The target is a DUF2500 family protein from Erysipelotrichaceae.

Target sequence: MKNERIEIQATLSEKKDGDYFPIPGRVPQPTQIYELHFDTETGPVILEVSAFEYDVVEVGDHGVLVYEGNKLISFGDKIKEFHM

Starting minibinder: SNYYTEYPERRGIPVRIEREIGSNIVSIIFSREPGSPAALKSDKELYSIAKEVKKELERRYPNEKLDFKMKIV

Here is the predicted structure of the unmutated complex.
């Protein structure tokens, strides 16, 4: 069970947020979904992110994107992770 | 996606500590939103705070083998 860690130059092309009703007619409150869409040399990358990650980035931001599967690890200078 | 979360403060800086349930991975997280206390601090200064938090958690859980990460958002 492994997702390879991918590191690639990327530009944030689009930010999307929206409500999601996972079970029609049963869930009274929507679940917020935050997506970041990146353009890379190998094609588009779409990642579901936290509200915190979503809020700190802007369309047009460019930098090294690091992700595993569908999980964002780091992006440019605005989202960083350090192993301790 | 279930986490244990704490929100301590160290040196006047809000810190978010997350540990994924069933995992030994602990994330020490700072937010650099404009106007926040962490926005005025360098990565090195935040790392110094994270090291204090790490040592404190290691003392609190001496029989656990925890794997620590610092995250800045």
């Amino acid at each position: 069970m492994k997702n390879e860690r991918i590191e690639i130059q990327a530009t944030l092309s689009e930010k999307k947020d929206g409500d999601y009703f996972p079970i029609p007619g049963r869930v009274p409150q929507p679940t917020q979904i935050y997506e970041l869409h990146f353009d890379t040399e190998t094609g588009p990358v779409i990642l579901e992110v936290s509200a915190f990650e979503y809020d700190v980035v802007e369309v047009g931001d460019h930098g090294v994107l690091v992700y595993e599967g569908n999980k964002l690890i780091s992006f440019g200078d605005k989202i960083k992770e350090f192993h301790m | 996606s279930n986490y244990y979360t704490e929100y301590p403060e160290r040196r006047g800086i809000p810190v978010r500590i997350e540990r994924e349930i069933g995992s030994n991975i602990v994330s020490i997280i700072f937010s650099r939103e404009p106007g926040s206390p962490a926005a005025l601090k360098s990565d090195k200064e935040l790392y110094s705070i994270a090291k204090e938090v790490k040592k404190e958690l290691e003392r609190r859980y001496p029989n656990e083998k925890l794997d620590f990460k610092m995250k800045i958002v």

All structures, and the effect of every mutation, are computed predictions rather than measurements.

With methionine in place of the binder's Phe68, predicted binding stays about the same. Either residue rests against target Met84 and shares a backbone hydrogen bond with it, so a flexible hydrophobic side chain seems to serve as well as a ring. Binder Asp67 picks up a hydrogen bond to target His83, without evident benefit. The starting sequence remains the template.

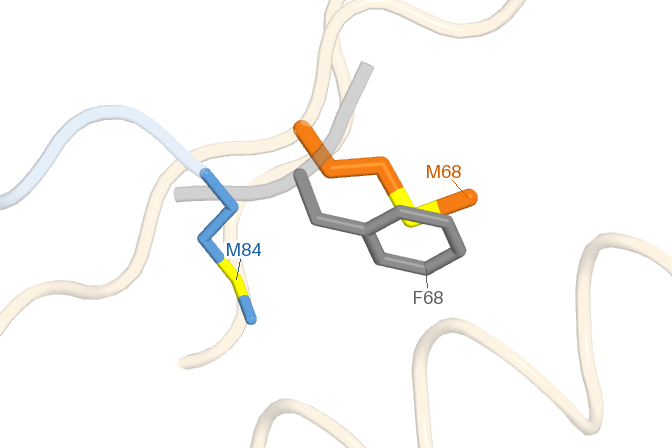
Methionine in place of Phe68 beside target Met84, with the old side chain gray, the new one orange and the target blue. Only one of the repeated predictions is pictured each time, with dashes for its possible hydrogen bonds; some don't hold up in repeat predictions, and the text doesn't count them.

Following two binder mutations, leucine in place of Pro8 and aspartate in place of Glu33, the complex shows essentially unchanged predicted binding. Both sit in loops. Position 8 has no lasting contact with the target before or after, and Asp33 only grazes target Val56. Neither is kept.

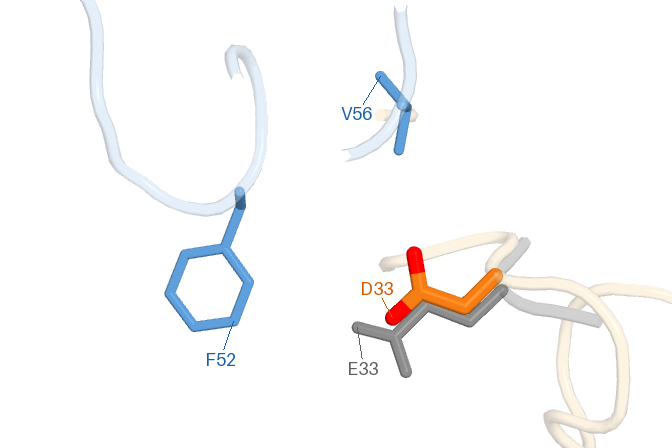
Aspartate in place of Glu33, with target Phe52 and Val56.

The modeled complex suggests that isoleucine in place of binder Ala50, together with valine in place of Ile72, loosens binding. In the template, Ala50 in the first helix lies against target Met84, while Ile72 in the fourth strand hydrogen-bonds through its backbone to target Lys80 and touches target Phe82. The mutant cannot be placed reliably on the target. Crowding at 50 or lost bulk at 72 could be responsible, and both mutations are dropped.

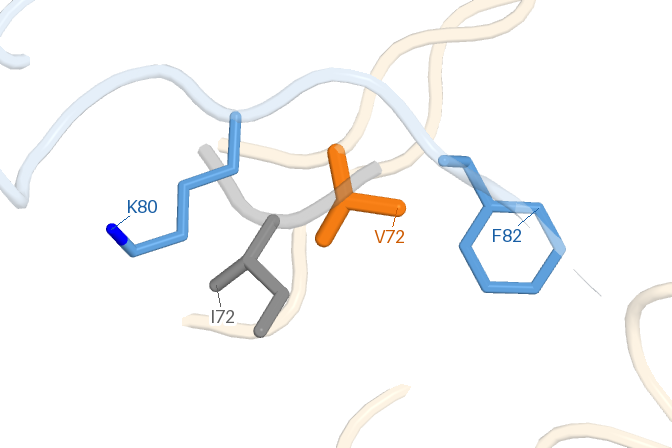
Valine in place of Ile72, with target Lys80 and Phe82.

Carrying arginine in place of its Lys71, the binder is expected to attach more firmly. Lysine in this fourth-strand position forms a salt bridge with target Glu53. Arginine keeps it, also pairs with and leans against target Glu81, and hydrogen-bonds to the backbone of target Ile73. Its broad guanidinium group can serve several partners at once, which probably explains the gain. The bond from binder Asp67 to target His83 also appears. This design becomes the template.

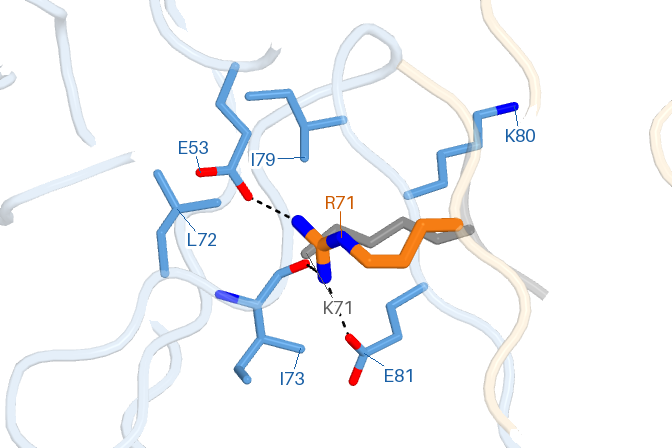
Arginine in place of Lys71, among target Glu53, Leu72, Ile73, Ile79, Lys80 and Glu81.

The predicted affinity with lysine in place of binder Ile21 roughly equals that of the template. Neither side chain at this loop position engages the target consistently, so the new charge has no partner there. The template stands.

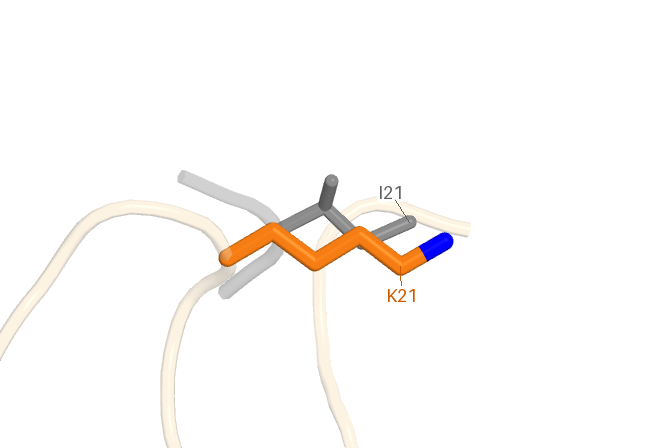
Lysine in place of Ile21, with no target residue near enough to draw.

With methionine in place of binder Ile72, predicted binding goes down. The backbone bond to target Lys80 and the contact with target Phe82 persist, and methionine also lies against Lys80. These contacts do not explain the loss, though a branched isoleucine may brace the strand better than a flexible methionine. Ile72 stays.

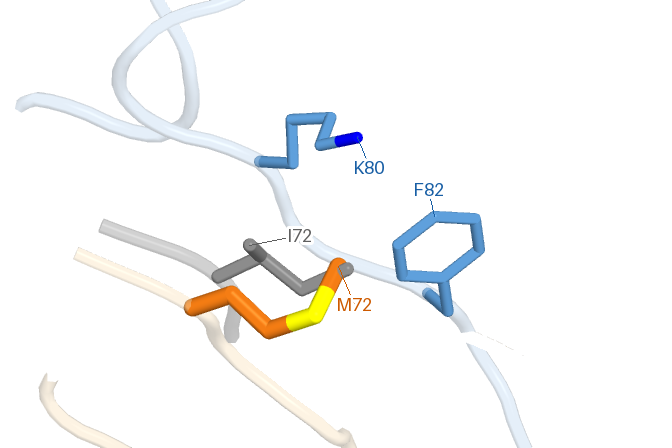
Methionine in place of Ile72, beside target Lys80 and Phe82.

After isoleucine in place of Asp43 and leucine in place of Ile72, the binder shows impaired binding in the prediction. Position 43, in the first helix, still touches target Phe82 but gives up its salt bridge with target Lys80. Leu72 reproduces the isoleucine's contacts. Elsewhere, binder Arg32 gains a hydrogen bond to the backbone of target Asp77, and binder Asp67 loses its bond to target His83. The missing charge pair is a plausible cost, but the mutations cannot be separated. Both are discarded.

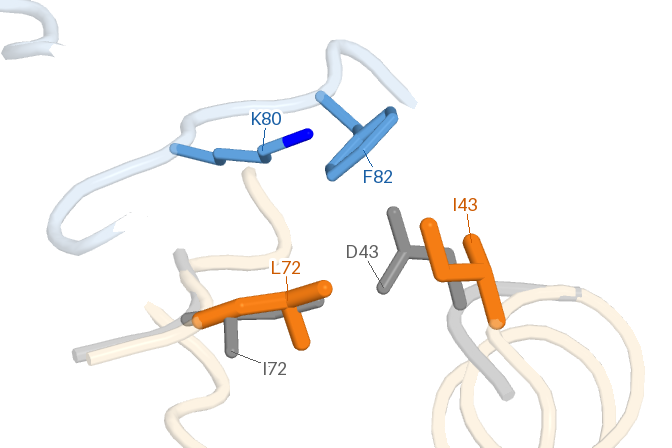
Leucine in place of Ile72 and isoleucine in place of Asp43, with target Lys80 and Phe82.

Modeling indicates that isoleucine in place of binder Asp67, with lysine in place of Arg71, weakens binding. Ile67, in the fourth strand, only brushes target His83, where aspartate made a hydrogen bond. Binder Lys71 keeps the salt bridge to target Glu53 and bonds to the backbone of target Leu72, but loses arginine's hold on target Glu81 and Ile73. Binder Lys69 pairs with Glu81 instead. The result fits the earlier preference for arginine, although Ile67 may contribute. The template is unchanged.

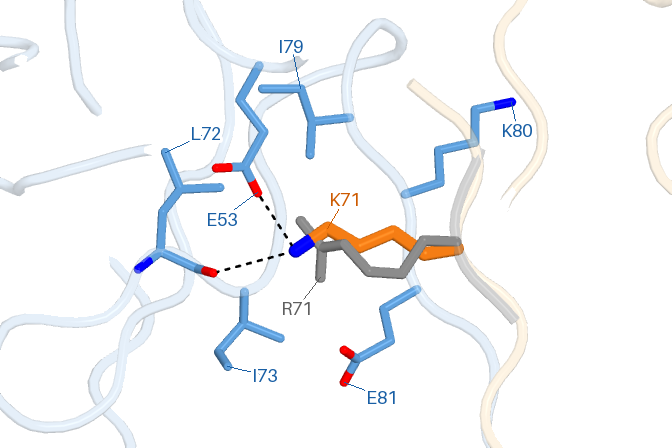
Lysine in place of Arg71, among target Glu53, Leu72, Ile73, Ile79, Lys80 and Glu81.

Carrying leucine in place of its Ser31, the binder is predicted to attach far more firmly. Serine, in the third strand, has no stable contact with the target. Leucine reaches target Phe52, a helix residue that binder Arg16 already touches, and binder Val73 now settles against target Phe52 and Glu53. Covering the aromatic ring with a nonpolar side chain likely anchors this part of the interface. This design is the new template.

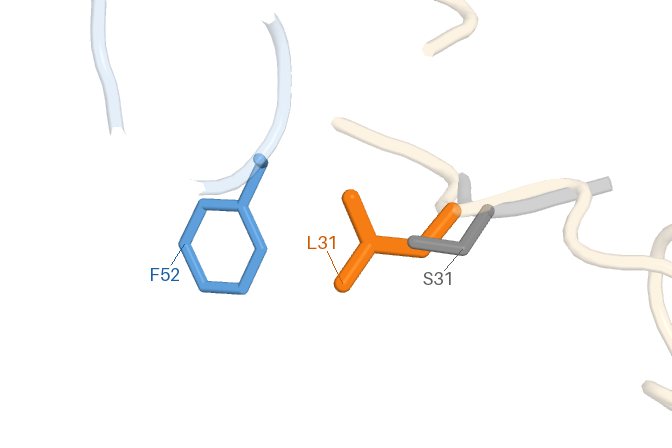
Leucine in place of Ser31, next to target Phe52.

With proline in place of binder Asp43 and tyrosine in place of Lys69, the computed affinity trails the template's by a wide margin. Asp43 supplied the salt bridge to target Lys80, while Lys69, in the fourth strand, lay along target Glu81 and hydrogen-bonded to target His83. No dependable binding arrangement emerges for the mutant. Proline removes a charge and may distort the helix, but tyrosine could share the blame. Neither is retained.

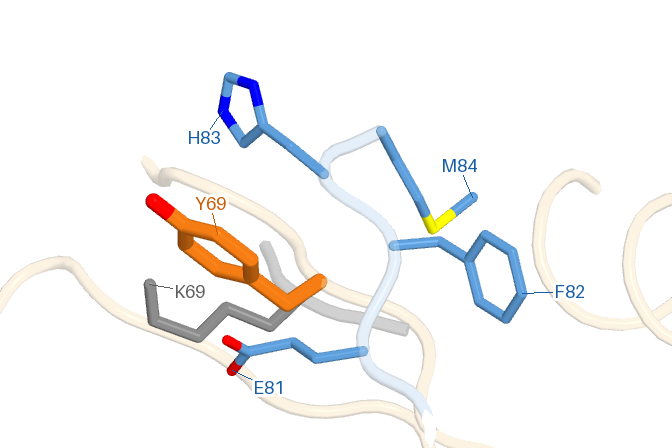
Tyrosine in place of Lys69, with target Glu81, Phe82, His83 and Met84.

With glutamate in place of binder Ser27 and valine in place of Ala38, predicted binding goes up. Ser27, in the third strand, had no regular partner on the target. Glutamate forms a salt bridge with the target's Lys71, despite lying near the similarly charged target Glu81. Loop position 38 makes no sustained target contact either way, and binder Arg32 gains a hydrogen bond to the backbone of target Lys78. The salt bridge is the likeliest explanation, though it is not tested alone. Both mutations enter the template.

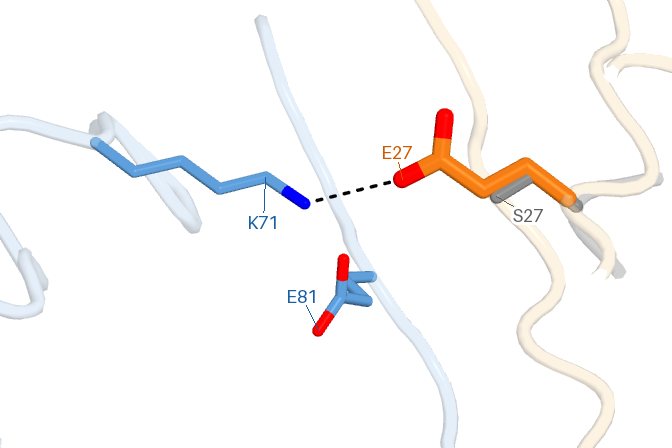
Glutamate in place of Ser27, with target Lys71 and Glu81.

Once valine stands in place of binder Arg71, the complex shows severely impaired predicted binding. The mutant has no trustworthy placement on the target. Short and uncharged, valine can replace neither the salt bridges to target Glu53 and Glu81 nor the hydrogen bond to target Ile73, which suggests this polar network is central. Arg71 stays.

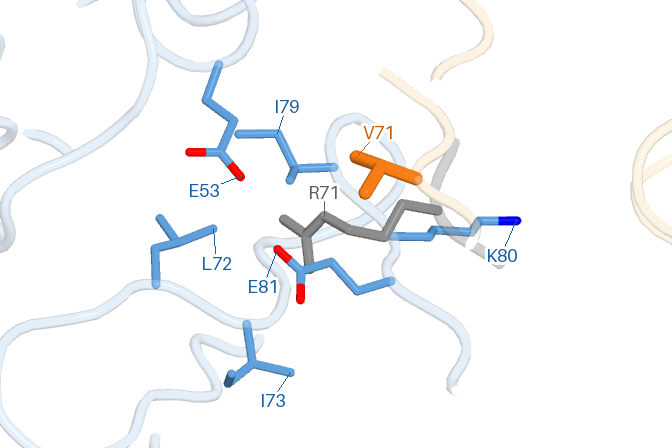
Valine in place of Arg71, among target Glu53, Leu72, Ile73, Ile79, Lys80 and Glu81.

The modeled complex suggests that glutamate in place of binder Lys69, with arginine in place of Met70, greatly loosens binding. In the template, Met70 pairs with the backbone of target Phe82 and nestles against target Phe82 and Met84. The mutant sits differently on the target, and neither position keeps a lasting contact. Glu69 would face the negative target Glu81, and Arg70 would bring charge into a hydrophobic patch, so either could upset the original arrangement. Both are dropped.

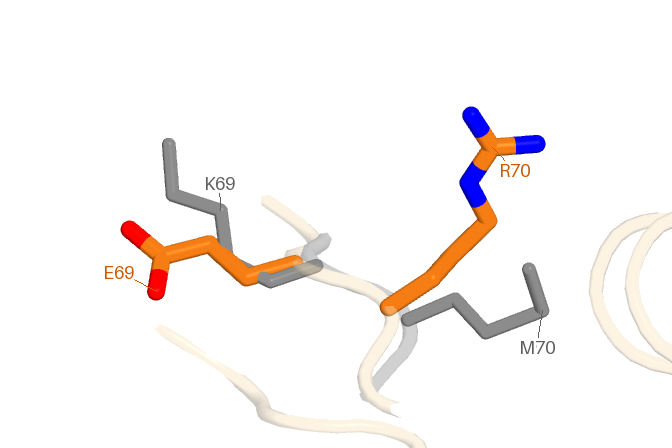
Arginine in place of Met70 and glutamate in place of Lys69, with the old binder overlaid on the new pose and no target residue near enough to draw.

Carrying asparagine in place of its Leu31, the binder is expected to attach much less firmly. Asparagine still touches target Phe52, while binder Arg32 loses its bond to the backbone of target Lys78. Since both polar residues tried here, serine and asparagine, fare far worse than leucine, the ring seems to need a nonpolar partner as well as a nearby one. Leu31 stays.

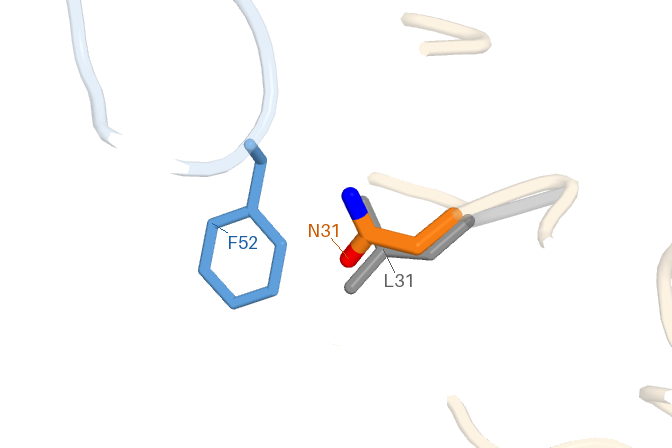
Asparagine in place of Leu31, next to target Phe52.

The predicted affinity with tyrosine in place of binder Lys69 and leucine in place of Met70 falls below the template's. Tyrosine lies against target Glu81 and His83 but lacks lysine's hydrogen bond to His83. Leucine preserves methionine's contacts, yet binder Ile72 slips off target Phe82. Binder Arg32 loses its bond to target Lys78 and moves away from the positive target Lys80. Either mutation might disturb the strand's fit, and neither is kept.

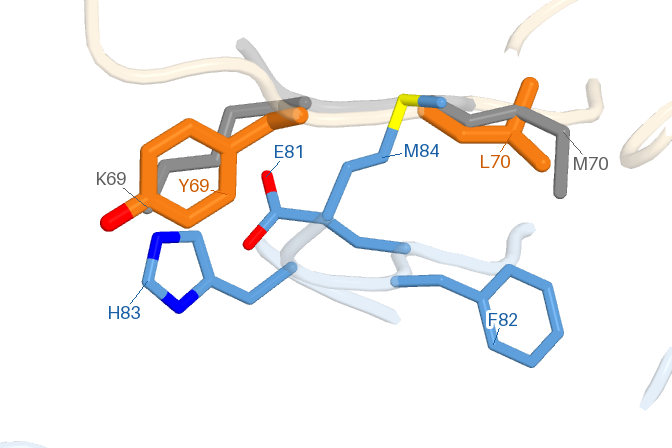
Leucine in place of Met70 and tyrosine in place of Lys69, with target Glu81, Phe82, His83 and Met84.

With glutamate in place of binder Asp67, predicted binding holds roughly steady. Aspartate only skims target His83 in this template, and the longer acid does the same. A salt bridge appears between binder Lys69 and target Glu81 without clear benefit, so the template stands.

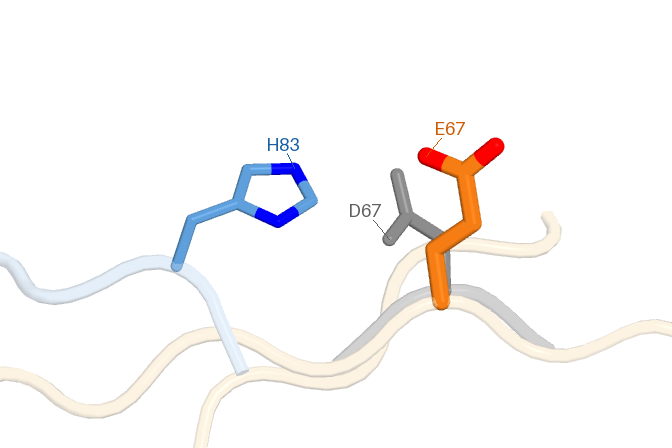
Glutamate in place of Asp67, beside target His83.

The best design carries Glu27, Leu31, Val38 and Arg71. It is predicted to bind far better than the starting sequence, with a confidently modeled interface.

Final sequence: SNYYTEYPERRGIPVRIEREIGSNIVEIIFLREPGSPVALKSDKELYSIAKEVKKELERRYPNEKLDFKMRIV

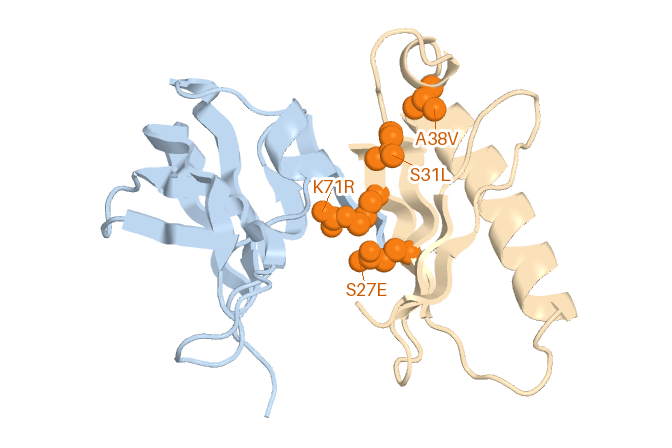
The whole final complex, with the target pale blue, the binder pale orange and side chains that differ from the start as orange spheres.

The predictions favor a binder whose strand, at positions 68, 70 and 72, pairs with the backbone of target Met84, Phe82 and Lys80. Hydrophobic side chains suit these positions: phenylalanine or methionine at 68, methionine at 70 and isoleucine at 72. Binder Tyr47, Ala50 and Lys54 further enclose target Met84. Target Phe52 favors nonpolar cover from binder Leu31, with Arg16 and Val73 alongside.

Among the polar contacts, the clearest predicted preference is arginine at binder position 71, spanning target Glu53 and Glu81. Acids at binder 27 and 43, facing target Lys71 and Lys80, and lysine at binder 69 also look favorable, though that evidence comes from paired mutations. The predictions argue against a small polar residue at 31, a short uncharged one at 71, replacing Ile72, and combining an acid at 69 with a base at 70. The mutations tried at binder loop positions 8, 21 and 33 make little predicted difference.